# Fitting a minibinder to an HNH nuclease domain-containing protein

How can a small helical protein cover an oily patch while satisfying the polar groups around it? This site, on an HNH nuclease domain-containing protein from Mycobacteriales, poses that problem: aromatic and aliphatic side chains from a helix and neighboring strands lie among backbone groups available for hydrogen bonding.

Target sequence: MVQAPGDGCWFHIAAISGIDGYTRLTWRSGGVSRTESGHRFALLLAGQLTEGVVAEHRCNEPLCVRVDPRHVVASTQSANLRYAVACGRAGDNRRPATSHDRRTRSVAVRQALRHGWDPDAYAAASGITPSPDHPTLF

Starting binder: GRSLLEEKEEQYSHISPAIVRRIRERAAEIAKSPEEREQAMFALYHIAYFFGSEEMFLEQVEQLSPAQIFRVYREMGGDANQ

The two are predicted to dock like this:
């Protein structure tokens, strides 16, 4: 994990196994492989991951695992939909960022920060967004 | 089969000795029984994996309550998992 200074994001440096650009934790339980996203695990650790919770990135950084009101928050499906509408992402009149865009950006950011916080490397990696007028998905 | 703790220890066999030592110490501090010690160790290995670095884990583990640690066990390896 890499912490940006001040009120900045906390970046989970881990496997990015999905197309959504989130990190994943994988473990075994009773001989069965299980998985959980890093930002949902951060909510669990903070005691905020209950049934029906949707984990949201208010900072729009998919790698962020910082639990506070400006970063990762516990939400509901209804509130998440209202936030998406406010950002212009819901309905047929908006195209979401492609899955390749999200994964590609997250991989680039992970690489840029693999040795610690580097604001110039982060700006370069995060600024390479194929759809810069679209907010980062939750 | 193997115990949950044995599976977790195998998965993280390459983590630093300092992390392993602190996990064992913290589990012994909070557990009231050998069973609770195994549960706490399982949870703490999972938490160490989440933080991913010795410095981060050793700093953050001091801020975790016993309730938070045992909640990780219940949700990730214990009664709620199938």
């Amino acid at each position: 994990m890499v912490q940006a200074p001040g009120d900045g994001c906390w970046f989970h440096i881990a496997a990015i196994s999905g197309i959504d650009g989130y990190t994943r934790l994988t473990w075994r339980s009773g001989g069965v492989s299980r998985t959980e996203s890093g930002h949902r695990f951060a909510l669990l650790l903070a005691g905020q991951l209950t049934e029906g919770v949707v984990a949201e990135h208010r900072c729009n950084e998919p790698l962020c695992v910082r639990v506070d009101p400006r970063h990762v928050v516990a939400s509901t499906q209804s509130a998440n939909l209202r936030y998406a509408v406010a950002c212009g992402r819901a309905g047929d009149n908006r195209r979401p960022a492609t899955s390749h865009d999200r994964r590609t950006r997250s991989v680039a950011v992970r690489q840029a920060l693999r040795h610690g916080w580097d604001p110039d490397a982060y700006a370069a990696a995060s600024g390479i967004t194929p759809s810069p007028d679209h907010p980062t998905l939750f | 089969g193997r115990s949950l703790l044995e599976e977790k220890e195998e998965q993280y066999s390459h983590i630093s000795p300092a992390i392993v030592r602190r996990i064992r110490e913290r589990a012994a501090e909070i557990a009231k029984s050998p069973e609770e010690r195994e549960q706490a160790m399982f949870a703490l290995y999972h938490i160490a994996y989440f933080f991913g670095s010795e410095e981060m884990f050793l700093e953050q583990v001091e801020q975790l309550s016993p309730a938070q640690i045992f909640r990780v066990y219940r949700e990730m390896g214990g009664d709620a998992n199938q």

The binder faces the site mainly with its second and fourth helices. Nothing here is measured: every structure and binding effect is a computational judgment from a model of the interface. Each design is built from and compared with the reference, the best design so far.

## 1. Tyr49→Gly + Leu64→Phe + Met76→Tyr + Gly77→His

Tyr49 touches target Leu25, Leu64 meets target Leu45, and Gly77 grazes target Ser29. Met76 lies against target Trp27, Phe41 and Leu44.

Predicted binding is greatly reduced, and the model finds no reliable placement. Glycine may destabilize the second helix, or tyrosine may fit poorly at 76, but the swaps cannot be separated.

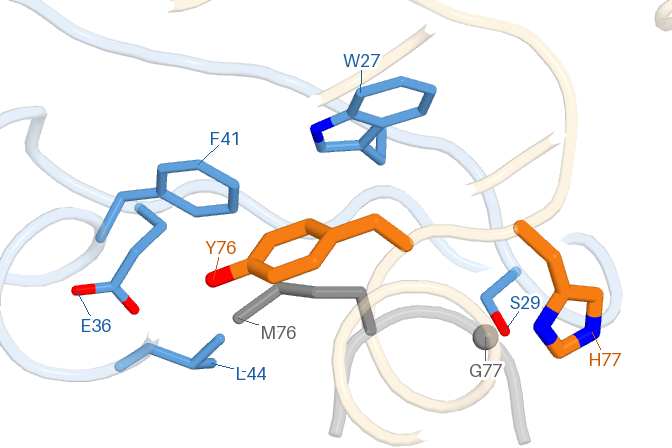
Met76→Tyr and Gly77→His near target Trp27, Ser29, Phe41 and Leu44, with old side chains gray, new ones orange and target residues blue. Only one of the repeated predictions is pictured each time, with dashes for its possible hydrogen bonds; the text follows the consensus of the predictions, so the two can differ.

## 2. Phe50→Arg + Met56→Leu + Arg71→Lys

Phe50 fills a pocket formed by target Met1, His12, Leu25, Gly38, Phe41, Ala42, Leu45 and Val65. Met56 touches target Met1 and Gln3, and Arg71 meets target Leu44.

This design is expected to be a much weaker binder, with no dependable docking. The likeliest cause is arginine's charge, which is costly to bury in a mostly nonpolar pocket.

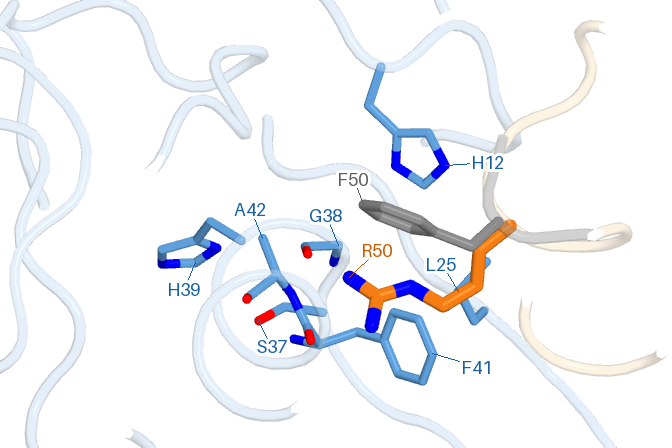
Phe50→Arg, laid onto the earlier pose, among target His12, Leu25, Gly38, Phe41 and Ala42.

## 3. Ile19→Val + His46→Met + Gly78→Leu

His46 rests against target Trp27 and Phe41. Ile19 and Gly78 make no lasting target contact.

Predicted affinity is much higher, and this design becomes the reference. Met46 meets the same rings, while Val19 and Leu78 add no firm contact. Tyr49 gains a hydrogen bond to the backbone of target Thr26, though Phe51 and Leu64 leave target Leu45. Flexible, nonpolar methionine plausibly suits the rings better than histidine, but its share of the gain is unknown.

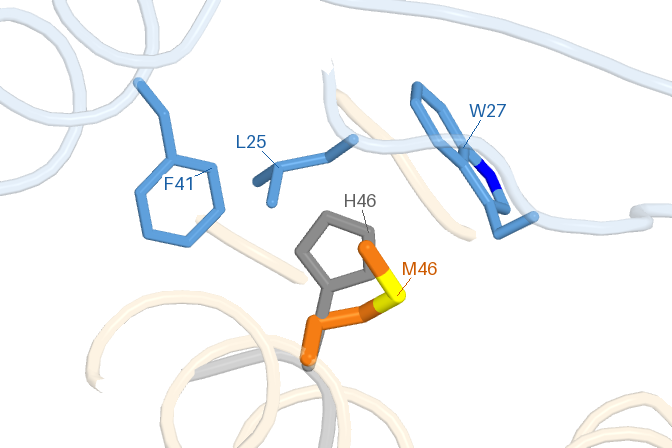
His46→Met beside target Leu25, Trp27 and Phe41.

## 4. Tyr49→Phe + Ser53→Lys + Gly77→Ser

Tyr49 touches target Leu25 and bonds to target Thr26. Ser53 is clear of the target, and Gly77 skims target Ser29 and Arg34.

The design is less likely to bind, by the model. Phe49 loses both interactions, while Lys53 and Ser77 make only glancing contact. Losing tyrosine's hydroxyl may contribute.

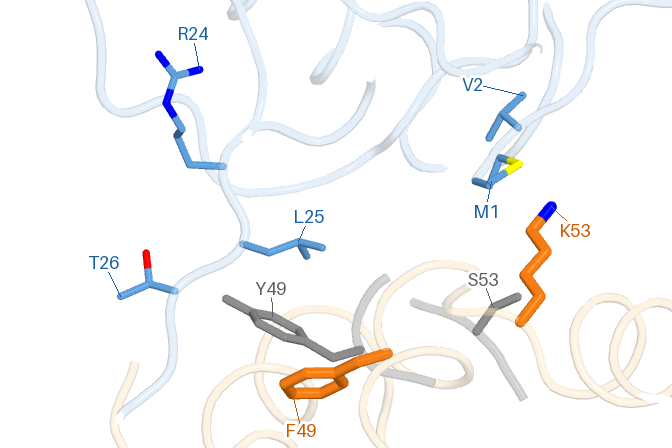
Tyr49→Phe and Ser53→Lys near target Met1, Val2, Leu25 and Thr26.

## 5. Phe42→Met + Phe50→Ala + Phe51→Arg + Gln68→Glu

Phe42 touches target Trp27, and Phe50 fills the pocket. Phe51 lies against target Met1, their backbones hydrogen-bonded, while Gln68 bonds to the backbone of target Leu45.

The combination is predicted to be severely damaging and yields no trustworthy complex. Alanine would leave the pocket largely empty, a probable cause, although two other rings disappear as well.

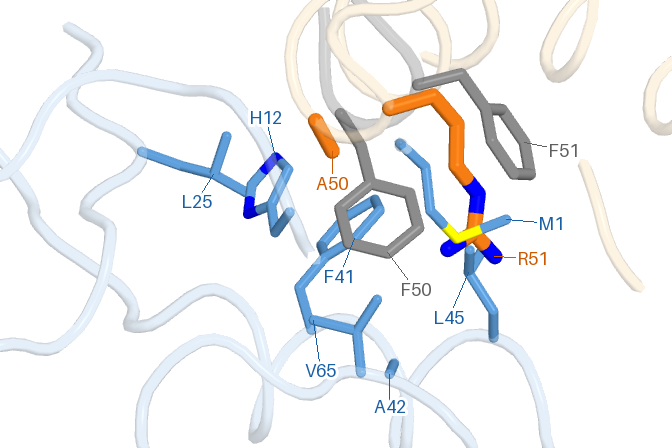
Phe50→Ala and Phe51→Arg near target Met1, His12, Phe41 and Leu45.

## 6. Leu4→Glu + Lys8→Leu + Phe50→Val

Leu4 touches target Ser29, Lys8 meets target Trp27, and Phe50 occupies the pocket.

Predicted affinity is far lower. Glu4 hydrogen-bonds to target Ser29 and Leu8 only brushes target Trp27. Val50 reaches just Leu25 and Phe41 of the pocket, suggesting that being hydrophobic is insufficient without size.

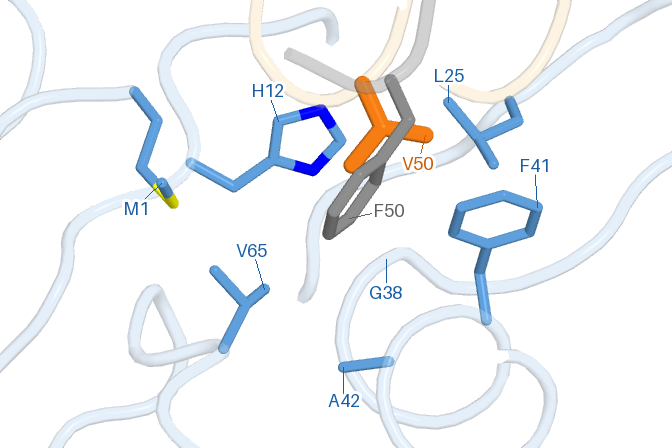
Phe50→Val among target Met1, His12, Leu25, Phe41 and Val65.

## 7. Phe42→Tyr + Ile47→Lys + Tyr49→Trp + Val72→Ile

Phe42 meets target Trp27, and Tyr49 target Leu25 and Thr26. Ile47 and Val72 both touch target Phe41, with Ile47 also reaching target Leu45.

Predicted binding is essentially unchanged, so the reference stays. The binder repositions: Tyr42 disengages, Lys47 bonds to the backbone of target Leu45, Trp49 keeps only target Leu25, and Ile72 meets target Leu45 and Ala46. New contacts with target Trp10 may offset the losses.

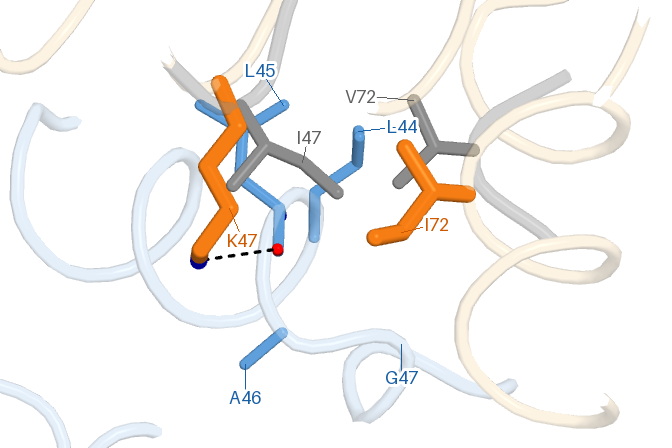
Val72→Ile and Ile47→Lys near target Leu44, Leu45, Ala46 and Gly47, with the old binder laid onto the new pose.

## 8. Leu4→Ala + Tyr49→Asp + Phe50→Leu + Met76→Phe

Leu4 touches target Ser29, Tyr49 lies along target Leu25 and Thr26, and Phe50 sits in the pocket. Met76 covers target Trp27, Phe41 and Leu44.

The model rates this design far less likely to bind and cannot settle on a complex. Leucine may underfill the pocket, and aspartate is a poor neighbor for target Leu25.

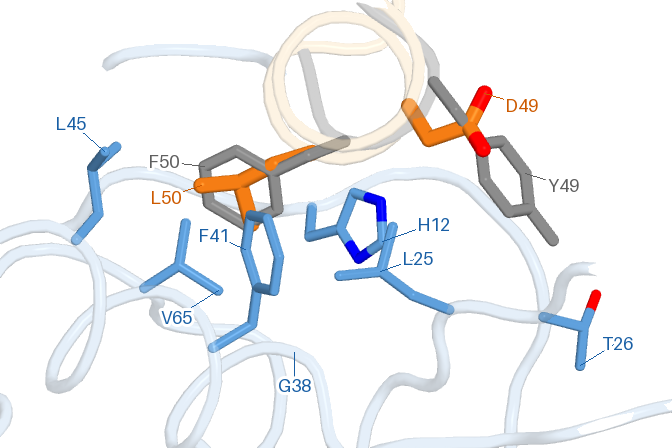
Phe50→Leu and Tyr49→Asp near target His12, Leu25, Thr26 and Phe41.

## 9. Lys32→Arg + Gln68→Thr + Glu75→Val + Met76→Leu

Lys32 is away from the target. In the fourth helix, Gln68 bonds to the backbone of target Leu45, Glu75 touches target Leu44, and Met76 covers target Trp27, Phe41 and Leu44.

These swaps are predicted to be advantageous, and all enter the new reference. Arg32 stays clear, Thr68 rests on target Leu45, and Val75 and Leu76 keep their predecessors' nonpolar partners. Arg71 gains a bond to the backbone of target Leu44, while the backbone bond from 76 to target Trp27 disappears. Compact, less polar side chains probably suit the target's leucines, though no swap is isolated.

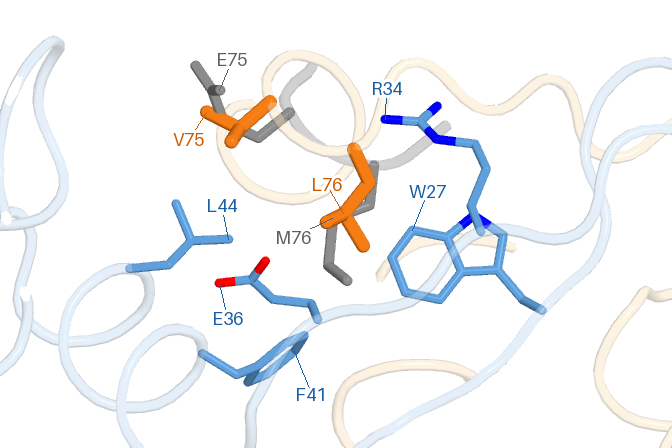
Met76→Leu and Glu75→Val beside target Trp27, Arg34, Phe41 and Leu44.

## 10. Leu4→Met + Glu7→Ile + Phe51→Tyr + Leu76→Gln

Leu4 and Glu7 are off the interface. Phe51 touches target Met1 and Leu45, while Leu76 covers target Trp27, Phe41 and Leu44 and bonds through its backbone to target Arg34.

Predicted binding is reduced. Met4 and Ile7 stay clear, and Tyr51 preserves the old contacts. Gln76 loses the bond to target Arg34 and puts a polar amide among oily neighbors, a likely penalty.

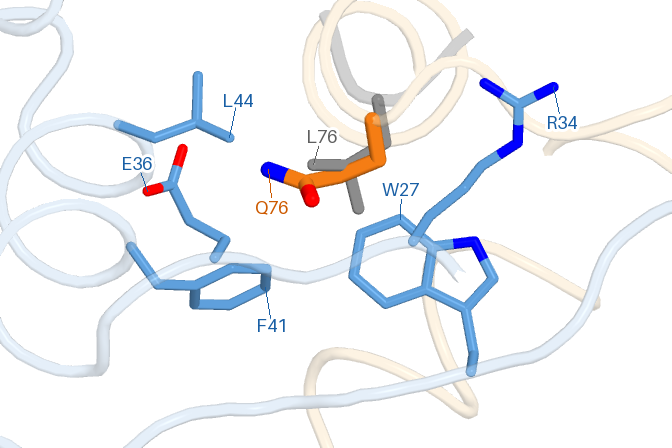
Leu76→Gln beside target Trp27, Arg34, Phe41 and Leu44.

## 11. Leu4→Asp + Lys8→Tyr + Thr68→Tyr + Gly77→Thr

Leu4 has no partner, Lys8 touches target Thr26, Thr68 meets target Leu45, and Gly77 skims target Ser29 and Arg34.

A weaker binder is expected. The binder moves, leaving Asp4 and Tyr8 unengaged and Tyr68 and Thr77 in faint contact. Phe42, Met46 and Ile47 each lose a partner, perhaps because bulk at 68 disturbs the fit.

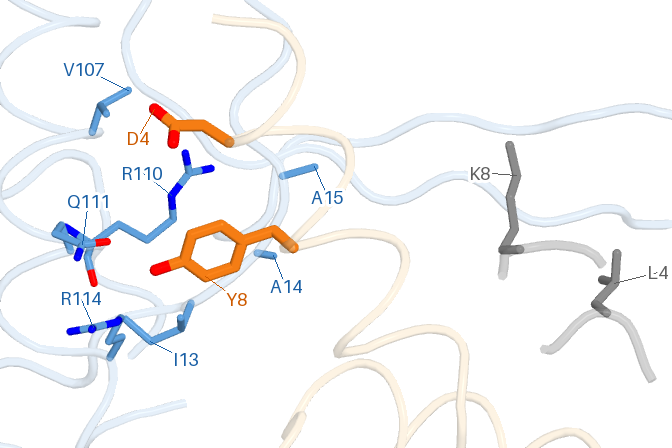
Leu4→Asp and Lys8→Tyr with target Ile13, Ala14, Arg110 and Arg114, the old binder laid onto the new pose.

## 12. Tyr49→Phe + Met56→Leu + Leu76→Phe

Tyr49 contacts target Leu25 and Thr26, Met56 target Met1 and Gln3, and Leu76 target Trp27, Arg34, Phe41 and Leu44.

Predicted affinity is lower. Phe49 loses the hydrogen bond, and Leu56 loses target Gln3. Phe76 reaches target Glu36 but gives up the bond to target Arg34. The larger ring apparently fails to repay these losses.

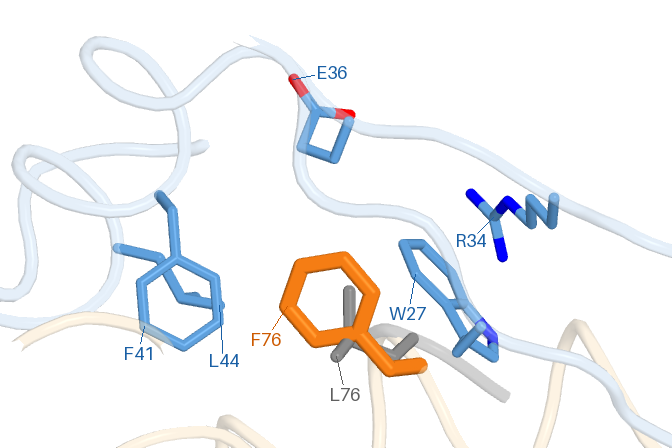
Leu76→Phe among target Trp27, Arg34, Glu36, Phe41 and Leu44.

## 13. Gln11→Met + Phe50→Leu + Phe51→Asp + Leu78→Gln

Gln11 has no steady partner, and Leu78 grazes target Arg34. Phe50 fills the pocket, with Phe51 alongside on target Met1 and Leu45.

Predicted binding is sharply reduced. Leu50 touches only target His12 and Phe41, and Asp51 keeps just its backbone bond. Met11 brushes target Thr26 and the Gln78 backbone bonds to target Arg34, but lost nonpolar burial probably dominates.

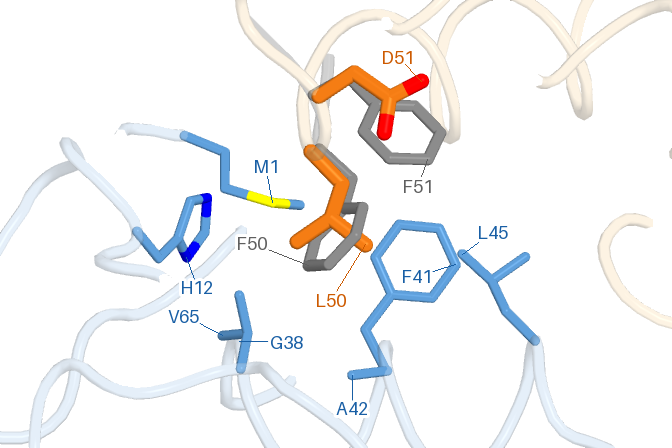
Phe50→Leu and Phe51→Asp near target Met1, His12, Phe41 and Leu45.

## 14. Lys8→Phe + Gln11→Arg + Tyr49→Phe + Val75→Glu

Lys8 touches target Thr26, Gln11 is unengaged, Tyr49 contacts target Leu25 and Thr26, and Val75 meets target Leu44.

The set is predicted to be damaging. Phe8 and Arg11 find no partner, and Phe49 again lacks the hydrogen bond. Glu75 still meets target Leu44, but returns a charge to that oily spot. Either of the last two changes could contribute.

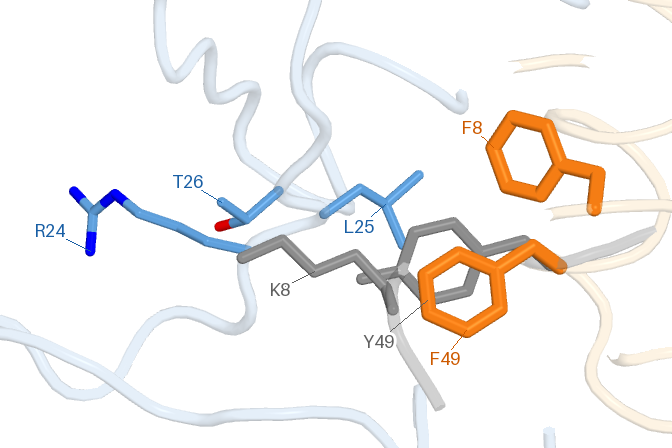
Tyr49→Phe and Lys8→Phe near target Arg24, Leu25 and Thr26.

## 15. Gln11→Arg + Phe70→Leu + Leu78→Gly

Neither Gln11 nor Phe70 holds the target, and Leu78 only brushes target Arg34.

These swaps are predicted to be tolerated, with no clear gain, and are not kept. Leu70 and Gly78 make no contact. Arg11 bonds to the backbone of target Thr26 as Tyr49 lets go, so one donor may substitute for another. The result also hints that Leu78 mattered little in design 3.

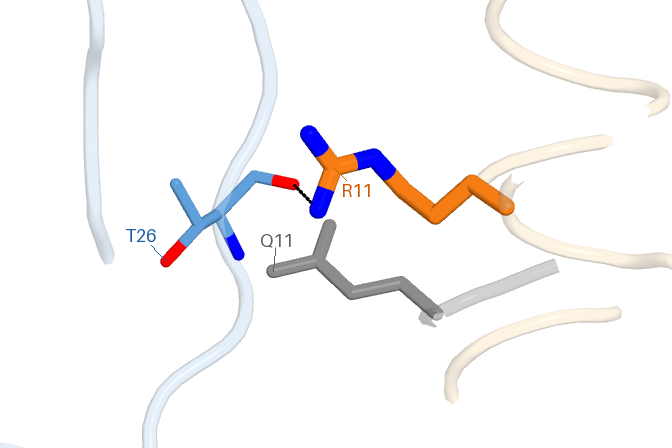
Gln11→Arg beside target Thr26.

## 16. Tyr12→Val + Phe42→Arg + Met46→Val + Tyr49→Lys

Tyr12 grazes target Thr26, Phe42 touches target Trp27, and Met46 meets target Leu25, Trp27 and Phe41. Tyr49 contacts target Leu25 and Thr26.

Predicted affinity is about the same, and the reference stands. Val12 and Arg42 are unengaged, while Val46 keeps methionine's partners. Lys49 reproduces both of tyrosine's interactions, presumably because it too has a carbon stem tipped with a hydrogen-bond donor.

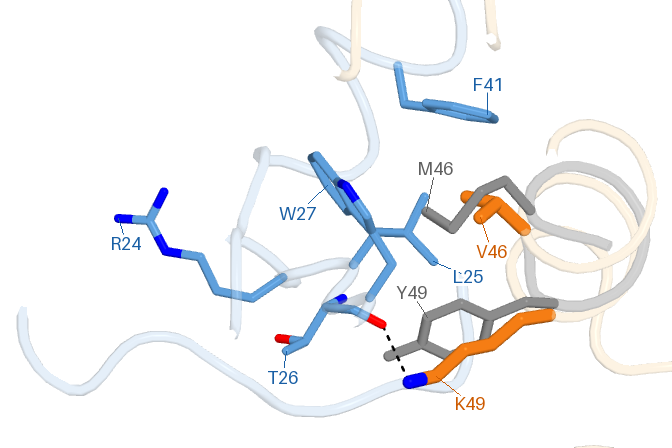
Met46→Val and Tyr49→Lys near target Leu25, Thr26, Trp27 and Phe41.

## 17. Glu7→Ala + Val72→Leu + Leu76→Gln

Glu7 is off the interface. Val72 and Leu76 both touch target Phe41 and Leu44, and Leu76 also contacts target Trp27 and Arg34.

The design is much less likely to bind, by the model. Ala7 stays clear and Leu72 keeps its partners, but Gln76 disengages as the binder slides, and Phe50 loses its backbone bond to target His12. Polarity at 76 and extra bulk at 72 may compound each other.

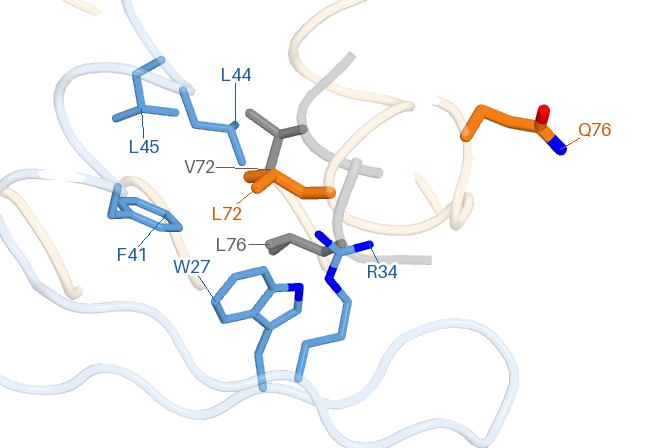
Val72→Leu and Leu76→Gln near target Trp27, Phe41, Leu44 and Leu45.

## 18. Tyr49→Lys + Phe51→Asp + Val72→Leu

Tyr49 contacts target Leu25 and Thr26, Phe51 target Met1 and Leu45, and Val72 target Phe41 and Leu44.

This design is expected to be a weaker binder. Lys49 preserves both interactions, but Asp51 retains only its backbone bond. Leu72 adds target Leu45, while the binder resettles and Phe42, Ile47 and Thr68 lose contacts. Since design 16 accommodates Lys49, the other swaps are likelier causes.

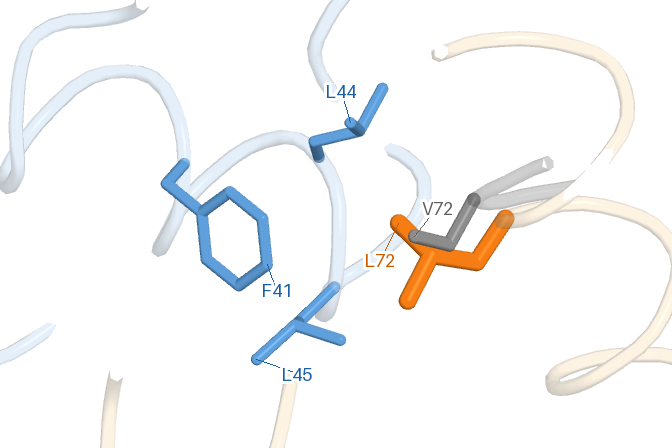
Val72→Leu beside target Phe41, Leu44 and Leu45.

## What this target wants from a binder

The best overall is design 9, which carries Ile19→Val + Lys32→Arg + His46→Met + Gln68→Thr + Glu75→Val + Met76→Leu + Gly78→Leu. Its interface is modelled confidently, and its predicted binding is far better than the starting binder's.

Final binder: GRSLLEEKEEQYSHISPAVVRRIRERAAEIARSPEEREQAMFALYMIAYFFGSEEMFLEQVEQLSPATIFRVYRVLGLDANQ

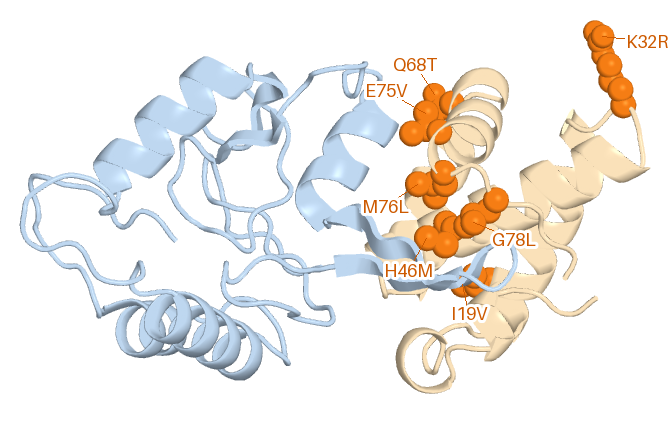
The final complex, target pale blue and binder pale orange, with side chains that differ from the start shown as orange spheres.

Because swaps always come in groups, these lessons are inferences. Above all, the predictions favor phenylalanine at binder position 50, filling the pocket. Every design with arginine, alanine, valine or leucine there fares far worse. Beside it, they favor a ring at 51 over target Met1 and Leu45, and an aliphatic residue, methionine or valine, at 46 against target Trp27 and Phe41.

At 49, tyrosine or lysine can touch target Leu25 while bonding to the backbone of target Thr26. Designs with phenylalanine there all lose ground, although the tryptophan design holds level without that bond in a shifted arrangement.

Along the fourth helix, the predictions favor compact Thr68, Val72 and Val75 against the target's Phe41, Leu44 and Leu45, with Leu76 extending the cover to target Trp27. They argue against charge at 50 or 51, glutamine or an aromatic ring at 76, tyrosine at 68 and leucine at 72.